Reading a binder against FliT: predict, then check

The target is the flagellar protein FliT from Oxalobacteraceae, perhaps one domain of it; FliT proteins are known as chaperones of flagellar export. The binder is a small protein of three helices. Both the structures and the binding outcomes here come from computer models, and none of it is experimental evidence.

Target sequence: MTSQELMTIYENVASLTDQMVGAAQSNNWTLLAKLEEKCSLQVQAIKDNDVPVVLANEQREKKVCVINKILADDRKIRDITEPRMAQLSELMKSSSSQRKLFRAYQLDHRRA

Starting design, the binder: EEEEEEETEEEKDEKLLKQLKKFKKKSKKTLIELLALTGVNPEELEIFVEQIEDEEEREEFMSALKKIKKKKKKQ

Folding the sequences together gives this model.
């Protein structure tokens, strides 16, 4: 694996996590899961080519930037998904009447 | 008109909750593996771990960090 190929993988993961933020913002949970799977495959490609790669100074700096972006995107995704999971957990505990009111509110927003 | 069997809203919500929990678990594993492979500074990883509110999840991630530190020290 070349240094350019390794840098391309880091950039691919950052592009995928950026798309995952958009998917989460759009409530597209199927796309979110598909994008995560693509991230896992990119990481697997690094694992399969676990050979020391020497990076130039500019590449090392870019690697840090890209990794920090990936971490920031992960936080944004969690800030969206965690409240949604908490909301769903509360609905699982709620009475049927409360669920009907919540659903009516969401349907009204979609049609408006 | 015949009433067809459809998923109730409760069943849909339950499926979505399970899907999001699975995503969270898989996403965490992928991120830990990536950070281990890239040689990211353990101090930066600690910042990420401090943001984890779930104690069980935080302990899992801390265990993974210890394994990463051990492996690097042997190399």
């Amino acid at each position: 694996m070349t240094s350019q190929e390794l840098m391309t993988i880091y950039e691919n993961v950052a592009s995928l996590t950026d798309q995952m933020v958009g998917a989460a913002q759009s409530n597209n949970w199927t796309l979110l899961a598909k994008l995560e799977e693509k991230c896992s495959l990119q990481v697997q490609a690094i694992k399969d080519n676990d050979v020391p790669v020497v990076l130039a100074n500019e590449q090392r700096e870019k690697k840090v930037c890209v990794i920090n972006k990936i971490l920031a995107d992960d936080r944004k995704i969690r800030d969206i998904t965690e409240p949604r999971m908490a909301q769903l957990s509360e609905l699982m505990k709620s009475s049927s009447s409360q669920r009907k009111l919540f659903r009516a509110y969401q349907l009204d927003h979609r049609r408006a | 008109e015949e009433e067809e069997e459809e998923e109730t809203e409760e069943e849909k919500d339950e499926k979505l909750l399970k899907q999001l929990k699975k995503f969270k678990k898989k996403s965490k594993k992928t991120l830990i593996e990536l950070l281990a492979l890239t040689g990211v500074n353990p101090e930066e990883l600690e910042i990420f771990v401090e943001q984890i509110e779930d104690e069980e999840e935080r302990e899992e991630f801390m265990s993974a960090l210890k394994k990463i530190k051990k492996k690097k020290k042997k190399q």

The starting design lays its first helix along a groove between target helices. Binder residues Leu16, Leu17, Leu20, Phe23, Leu31, Leu34, Leu35 and Leu37 form an oily stripe against target residues such as Trp29, Met85, Leu88, Leu71 and Tyr10. Charged residues flank it: binder Glu9 and Asp13 pair with target Arg103, Lys24 with Glu82, and Glu33 with Lys47. Helices 2 and 3 have little steady contact. Each mutant below is compared with the working design, the best so far. Try to answer each question before reading on.

Weaker or stronger: the binder with Leu20Arg/Gln51Leu?
Prediction: Weaker, so the working design stays as it is. Leu20 packs on target Trp29, Arg84 and Met85; Arg20 keeps only Trp29 and Met85. Gln19 also loses its side-chain hydrogen bond to the backbone of Trp29, while Leu51 gains Arg75. A likely reason is that a charged side chain suits this oily patch poorly, though the two mutations are not separated.

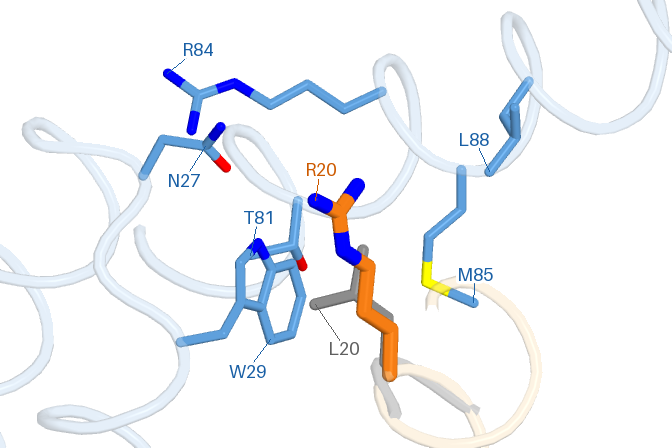
Leu20Arg in close-up, old side chain gray, new one orange and target residues blue, including Trp29, Arg84 and Met85. Each close-up shows one of several predicted models, with close polar atoms joined by dashes; some don't hold up in repeat predictions, and the text doesn't count them.

Does binding survive Glu44Ser intact?
Prediction: Yes, about as strong as before, and the mutation is not carried forward. Residue 44, on helix 2, has no steady target contact as glutamate or as serine. Phe48 gains packing on target Leu71, with no clear effect on the predicted binding.

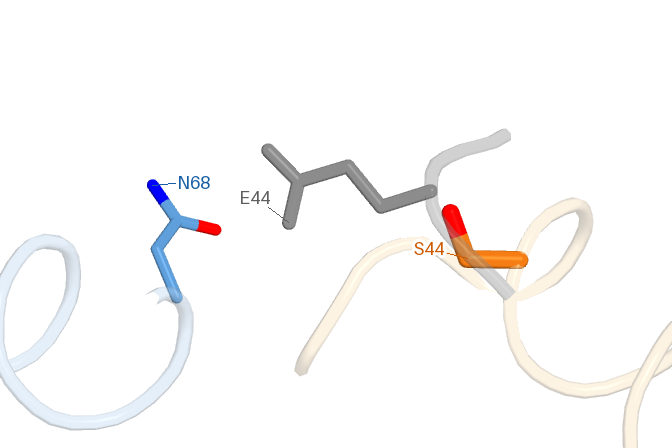
Glu44Ser in close-up, with target Asn68.

Is the Gln51Gly version a better binder than the working design?
Prediction: No, they're on par, and Gln51 stays. This helix 2 position touches nothing steadily before or after, so there is probably little contact to lose.

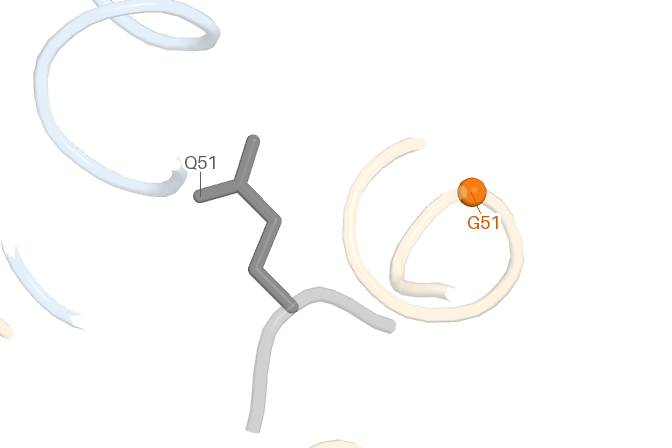
Gln51Gly in close-up, with the old binder laid onto the new pose and no target residue close enough to be drawn.

Weaker or stronger: the binder with Glu14Asp/Leu16Phe/Leu17Val?
Prediction: Weaker, and all three are dropped. Asp14 still packs on target Met92, and Phe16 still reaches Trp29 and Leu88. Val17 keeps Leu88 but exchanges Met85 for Met92. Nearby, Asp13 loses Leu88, Leu20 loses Arg84, and Gln19 loses its hydrogen bond to the Trp29 backbone. Perhaps the changed side-chain sizes disturb a close fit, but no single mutation can be blamed.

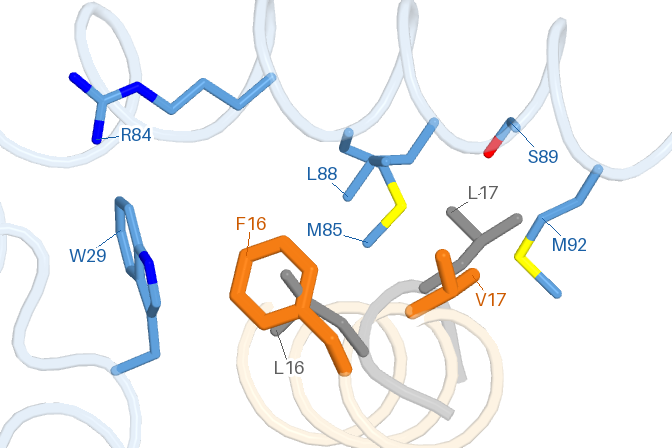
Leu16Phe and Leu17Val in close-up, with target residues including Trp29, Met85, Leu88 and Met92.

Does binding survive Glu33Trp intact?
Prediction: Yes, intact, but with no gain to carry forward. Glu33 forms a salt bridge with target Lys47; Trp33 gives that up and packs against the same lysine. The broad aromatic surface may make up for the lost charge pairing.

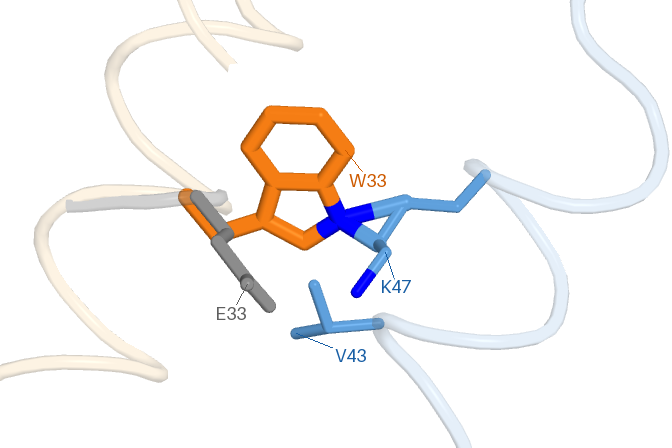
Glu33Trp in close-up, with target Val43 and Lys47.

Is the Glu10Ser version a better binder than the working design?
Prediction: No, the two are about level, and Glu10 stays. Glu10 packs on target Met92, while the shorter Ser10 only grazes it. Elsewhere Phe48 gains Leu71 and Leu34 loses Ile70. The original contact is probably a minor one in this pose.

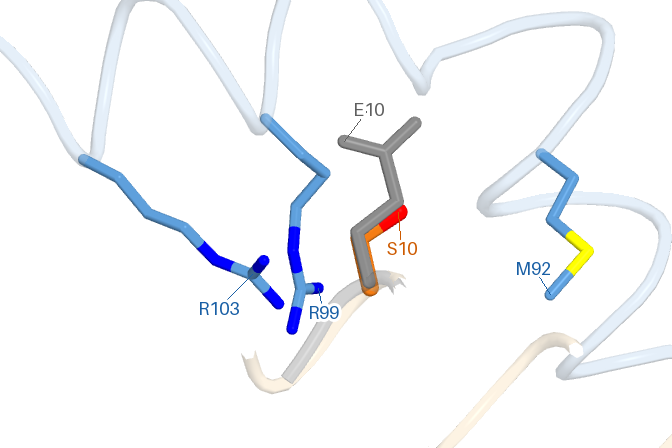
Glu10Ser in close-up, with target Met92, Arg99 and Arg103.

Weaker or stronger: the binder with Leu20Phe/Leu37Tyr/Val40Ile?
Prediction: Neither, so none of the three is kept. Phe20 holds Leu20's contacts and adds target Thr81 and Leu88. Tyr37 keeps Lys47 but swaps Ile46 for Asp50, and Ile40 makes only passing contact. Glu44 gains a salt bridge with Arg60 and Phe48 gains Val64 and Ile67, yet Leu35 loses Leu71. The added contacts bring no predicted benefit, and the contacts don't show why.

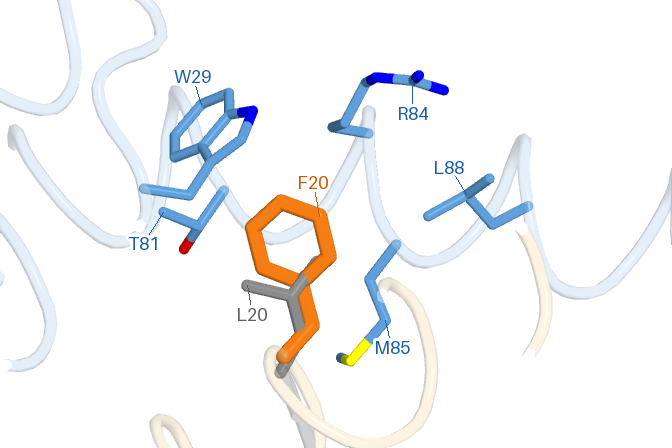
Leu20Phe in close-up, with target Trp29, Thr81, Arg84, Met85 and Leu88.

Does binding survive Leu16Met/Phe23Met/Leu34Tyr intact?
Prediction: No, it weakens greatly, and the working design is unchanged. Before, Leu16 packs on target Trp29 and Leu88, Phe23 on Met20, Leu32, Glu36 and Ile77, and Leu34 on Tyr10, Val43 and Ile70. The model cannot place any of the three new side chains reliably, so their contacts can't explain the loss or divide it among them.

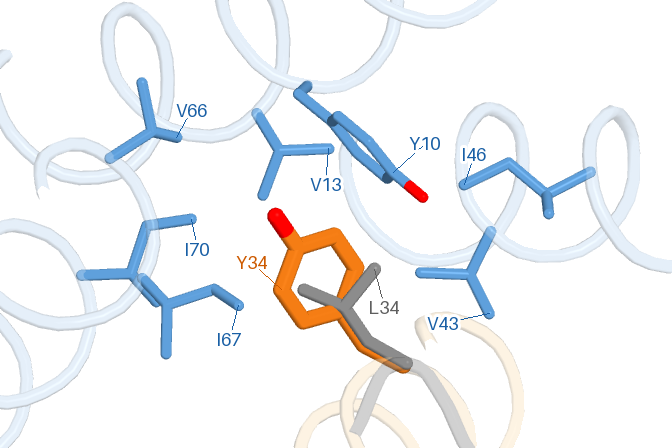
Leu34Tyr in close-up, with target residues including Tyr10, Val43, Ile67 and Ile70.

Is the Leu34Ser/Ile52Leu version a better binder than the working design?
Prediction: No, it's a poorer binder, and neither mutation is kept. Ser34 holds on to target Val43 but loses Tyr10 and Ile70. Residue 52 has no steady contact either way, and Ser27 gains Glu36. A small polar side chain probably fills this oily site badly, although the mutations were tested together.

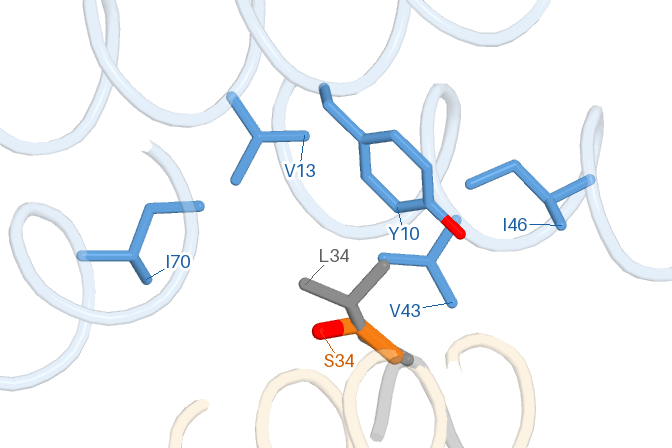
Leu34Ser in close-up, with target residues including Tyr10, Val43 and Ile70.

Weaker or stronger: the binder with Gly39Ala?
Prediction: Stronger, and Ala39 joins the working design. Residue 39, in the loop after helix 1, touches no target residue steadily before or after. The gains lie elsewhere: Leu34 and Phe48 each pack on target Ile67, and Glu44 forms a salt bridge with Lys63. The mutation stands alone, so the improvement is its own, but how it leads to these contacts is not shown.

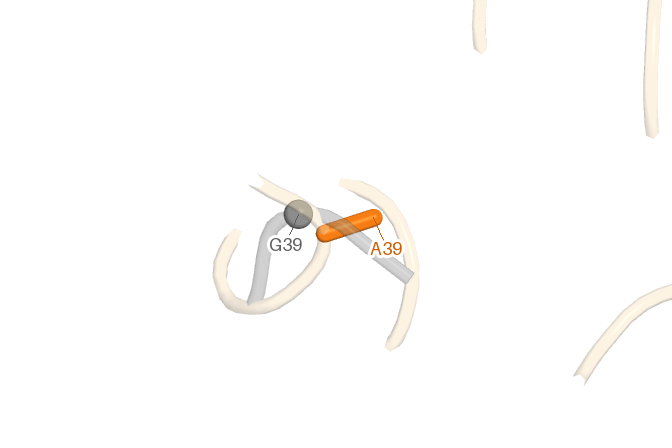
Gly39Ala in close-up, with no target residue close enough to be drawn.

Does binding survive Glu9Pro intact?
Prediction: Yes, intact, though Glu9 is retained. In the current pose, residue 9 has no steady target contact as glutamate or as proline; the Arg103 pairing of the starting design is absent. That probably leaves little to lose.

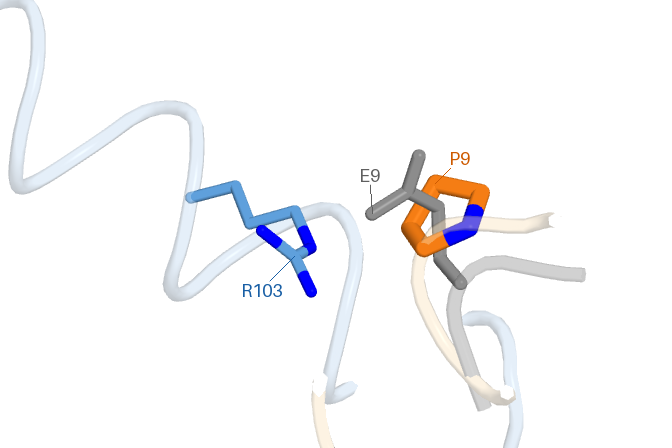
Glu9Pro in close-up, with target Arg103.

Is the Leu34Glu/Ile47Thr/Lys72Gln version a better binder than the working design?
Prediction: No, it's weaker, and all three are dropped. Leu34 packs on target Tyr10, Val43, Ile67 and Ile70; Glu34 keeps only Val43. Thr47 loses slight contact with Val64 and Asn68, while residue 72 touches nothing steadily either way. Salt bridges from Glu44 to Lys63 and Glu57 to Arg78 also vanish. Charge in an oily pocket is a plausible part of the cause, but the trio shares the result.

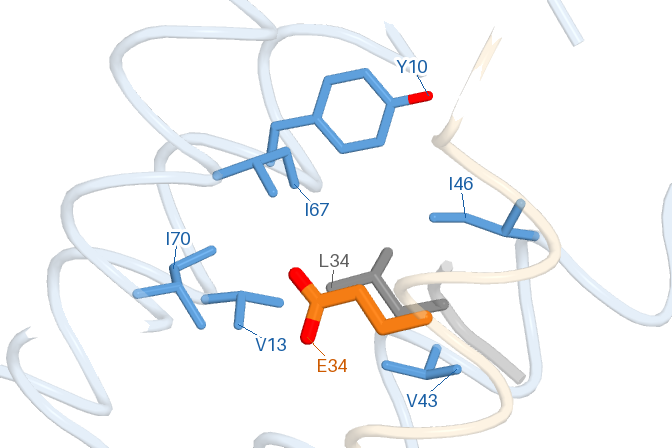
Leu34Glu in close-up, with target residues including Tyr10, Val43, Ile67 and Ile70.

Weaker or stronger: the binder with Glu10Asp/Glu14Arg/Gln51Glu?
Prediction: Neither, and the working design stands. Glu10 now pairs with target Arg99; Asp10 pairs with both Arg99 and Arg103. Arg14 still packs on Met92 but sits near Arg99, and like charges repel. Glu51 keeps Leu71 but loses a backbone hydrogen bond to Arg75. Gains and losses may cancel.

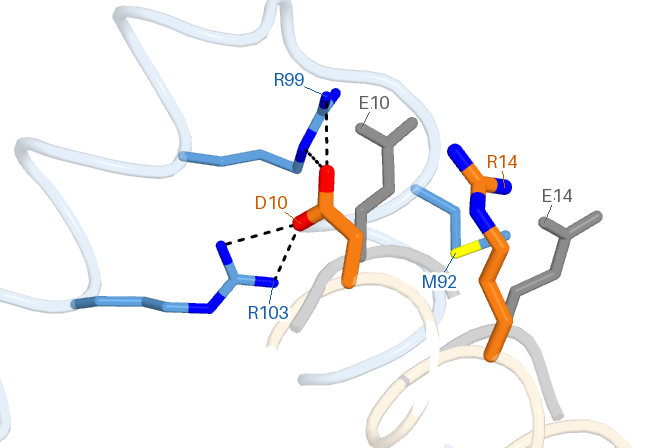
Glu10Asp and Glu14Arg in close-up, with target Met92, Arg99 and Arg103.

Does binding survive Thr38Ala/Ser63Lys intact?
Prediction: Yes, and it improves; both mutations are carried forward. Ala38 still packs on target Tyr10, adds Ile67, and keeps the hydrogen bond from its own backbone to Lys63. Lys63 of the binder, on helix 3, has no steady contact, as was true of Ser63. A small nonpolar side chain may suit position 38, but the pair shares the credit.

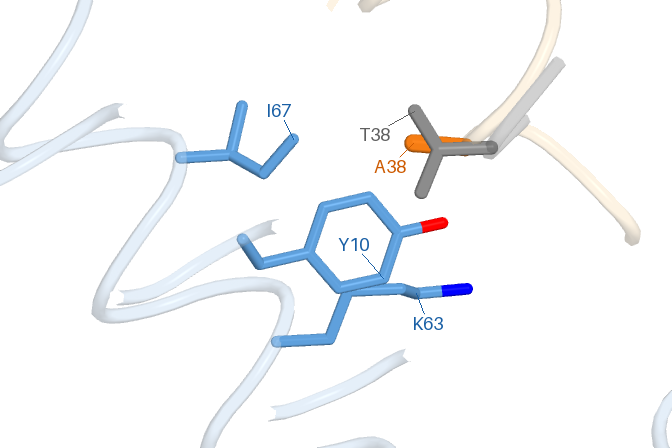
Thr38Ala in close-up, with target Tyr10, Lys63 and Ile67.

Is the Lys28Ser version a better binder than the working design?
Prediction: Yes, it's the better binder, and Ser28 is kept. Residue 28 has no steady target contact before or after. Glu53 gains a salt bridge with target Arg75, while Lys24 loses packing on Glu82. The improvement belongs to this single mutation, but these contacts do not clearly explain it.

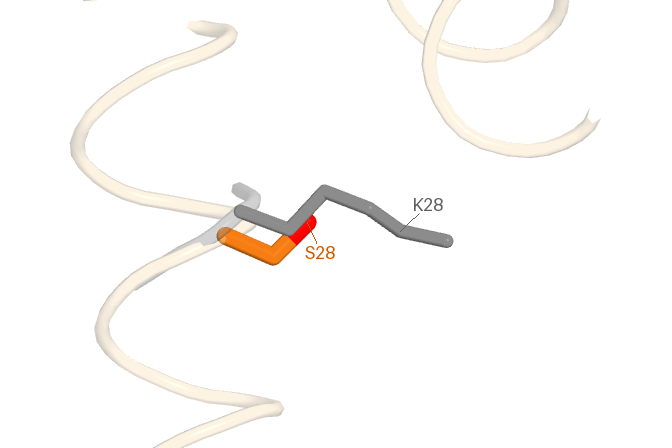
Lys28Ser in close-up, with no target residue close enough to be drawn.

Weaker or stronger: the binder with Glu33Asp/Asn41Ser/Glu57Asn?
Prediction: Weaker, so none is carried forward. Asp33 preserves the salt bridge with target Lys47, but binder Lys29 now lies near that lysine, like charge facing like. Ser41 loses a light touch on Arg60. Asn57, being neutral, cannot keep Glu57's salt bridge with Arg78, which may contribute to the loss; the mutations are not tested apart.

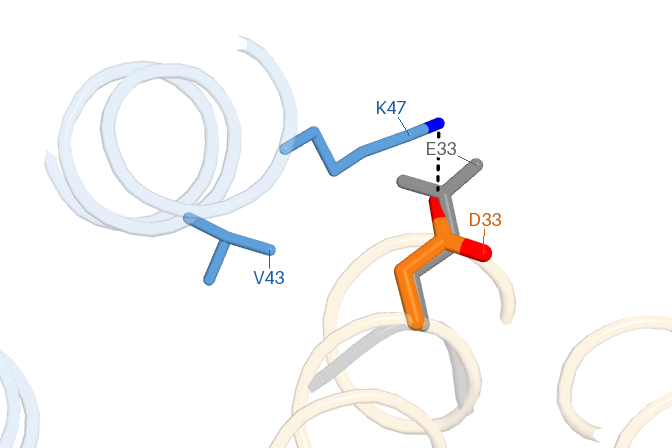
Glu33Asp in close-up, with target Val43 and Lys47.

Does binding survive Glu1Asp/Glu10Asp/Val49Tyr intact?
Prediction: Yes, and it improves, so all three enter the working design. Asp10 keeps its pairing with target Arg99 and adds Arg103. Residues 1 and 49 have no steady contact before or after. The extra charge pairing may help, but the same gain appeared in the earlier Glu10Asp/Glu14Arg/Gln51Glu mutant without a net benefit, so the credit stays shared.

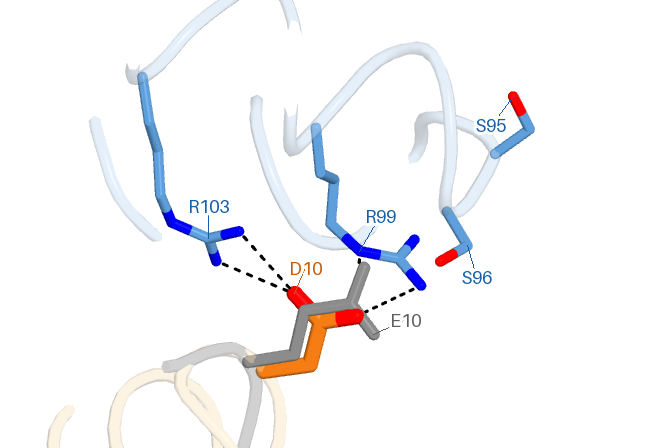
Glu10Asp in close-up, with target Ser95, Ser96, Arg99 and Arg103.

Is the Glu44Trp version a better binder than the working design?
Prediction: No, it's a far poorer binder, and Glu44 stays. Glu44 forms a salt bridge with target Lys63 and packs on Val64. Trp44 packs on Arg60, Lys63 and Val64, and Glu43 gains a salt bridge with Arg60. Even so, a bulky neutral side chain cannot replace the charge pairing with Lys63, which probably matters here.

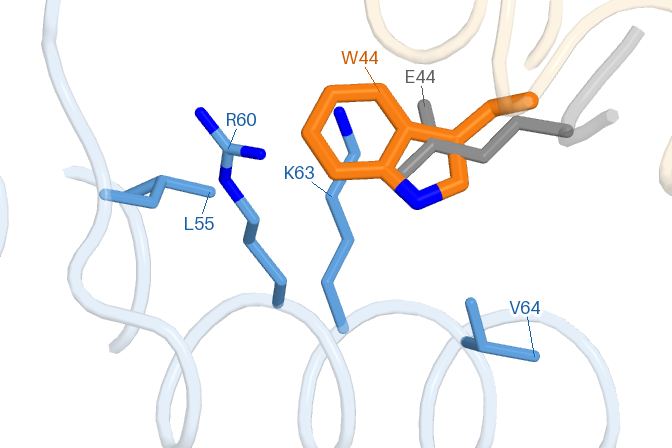
Glu44Trp in close-up, with target Leu55, Arg60, Lys63 and Val64.

The overall best is therefore the working design carrying Gly39Ala, Thr38Ala/Ser63Lys, Lys28Ser and Glu1Asp/Glu10Asp/Val49Tyr. It is predicted to bind far more strongly than the starting design.

Final design, the binder: DEEEEEETEDEKDEKLLKQLKKFKKKSSKTLIELLALAAVNPEELEIFYEQIEDEEEREEFMKALKKIKKKKKKQ

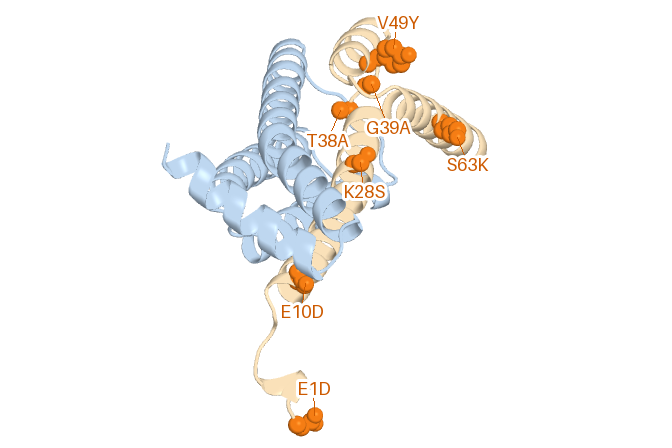
The whole final complex, with the target pale blue, the binder pale orange, and the side chains that differ from the start as orange spheres.

What does this target want from a binder? The predictions favor an oily stripe along helix 1: Leu16, Leu17, Leu20, Phe23, Leu31, Leu34, Leu35 and Leu37. Position 34 gives the most consistent signal: tyrosine, serine and glutamate all appear in weakened mutants, though always with other mutations. Position 20 seems to accept phenylalanine, while arginine appears in a weakened pair.

Around the stripe, the predictions favor acidic side chains facing the target's basic ones: Asp10 and Asp13 near Arg99 and Arg103, Glu33 near Lys47, Glu44 near Lys63, and Glu57 near Arg78. Not all are essential. Tryptophan alone at 33 is tolerated, as is serine at 44 in the starting pose, where no salt bridge had formed. Lys24 and Lys26 answer the target's acidic Glu82 and Glu37, but were not tested.

Alanine at 39 and serine at 28 each help alone, without touching the target steadily, so positions outside the contact surface deserve attention too. Alanine at 38 helps alongside a second mutation. The predictions advise against polar or charged side chains at position 34 and a bulky tryptophan at 44, and they show that extra contacts alone do not guarantee stronger predicted binding.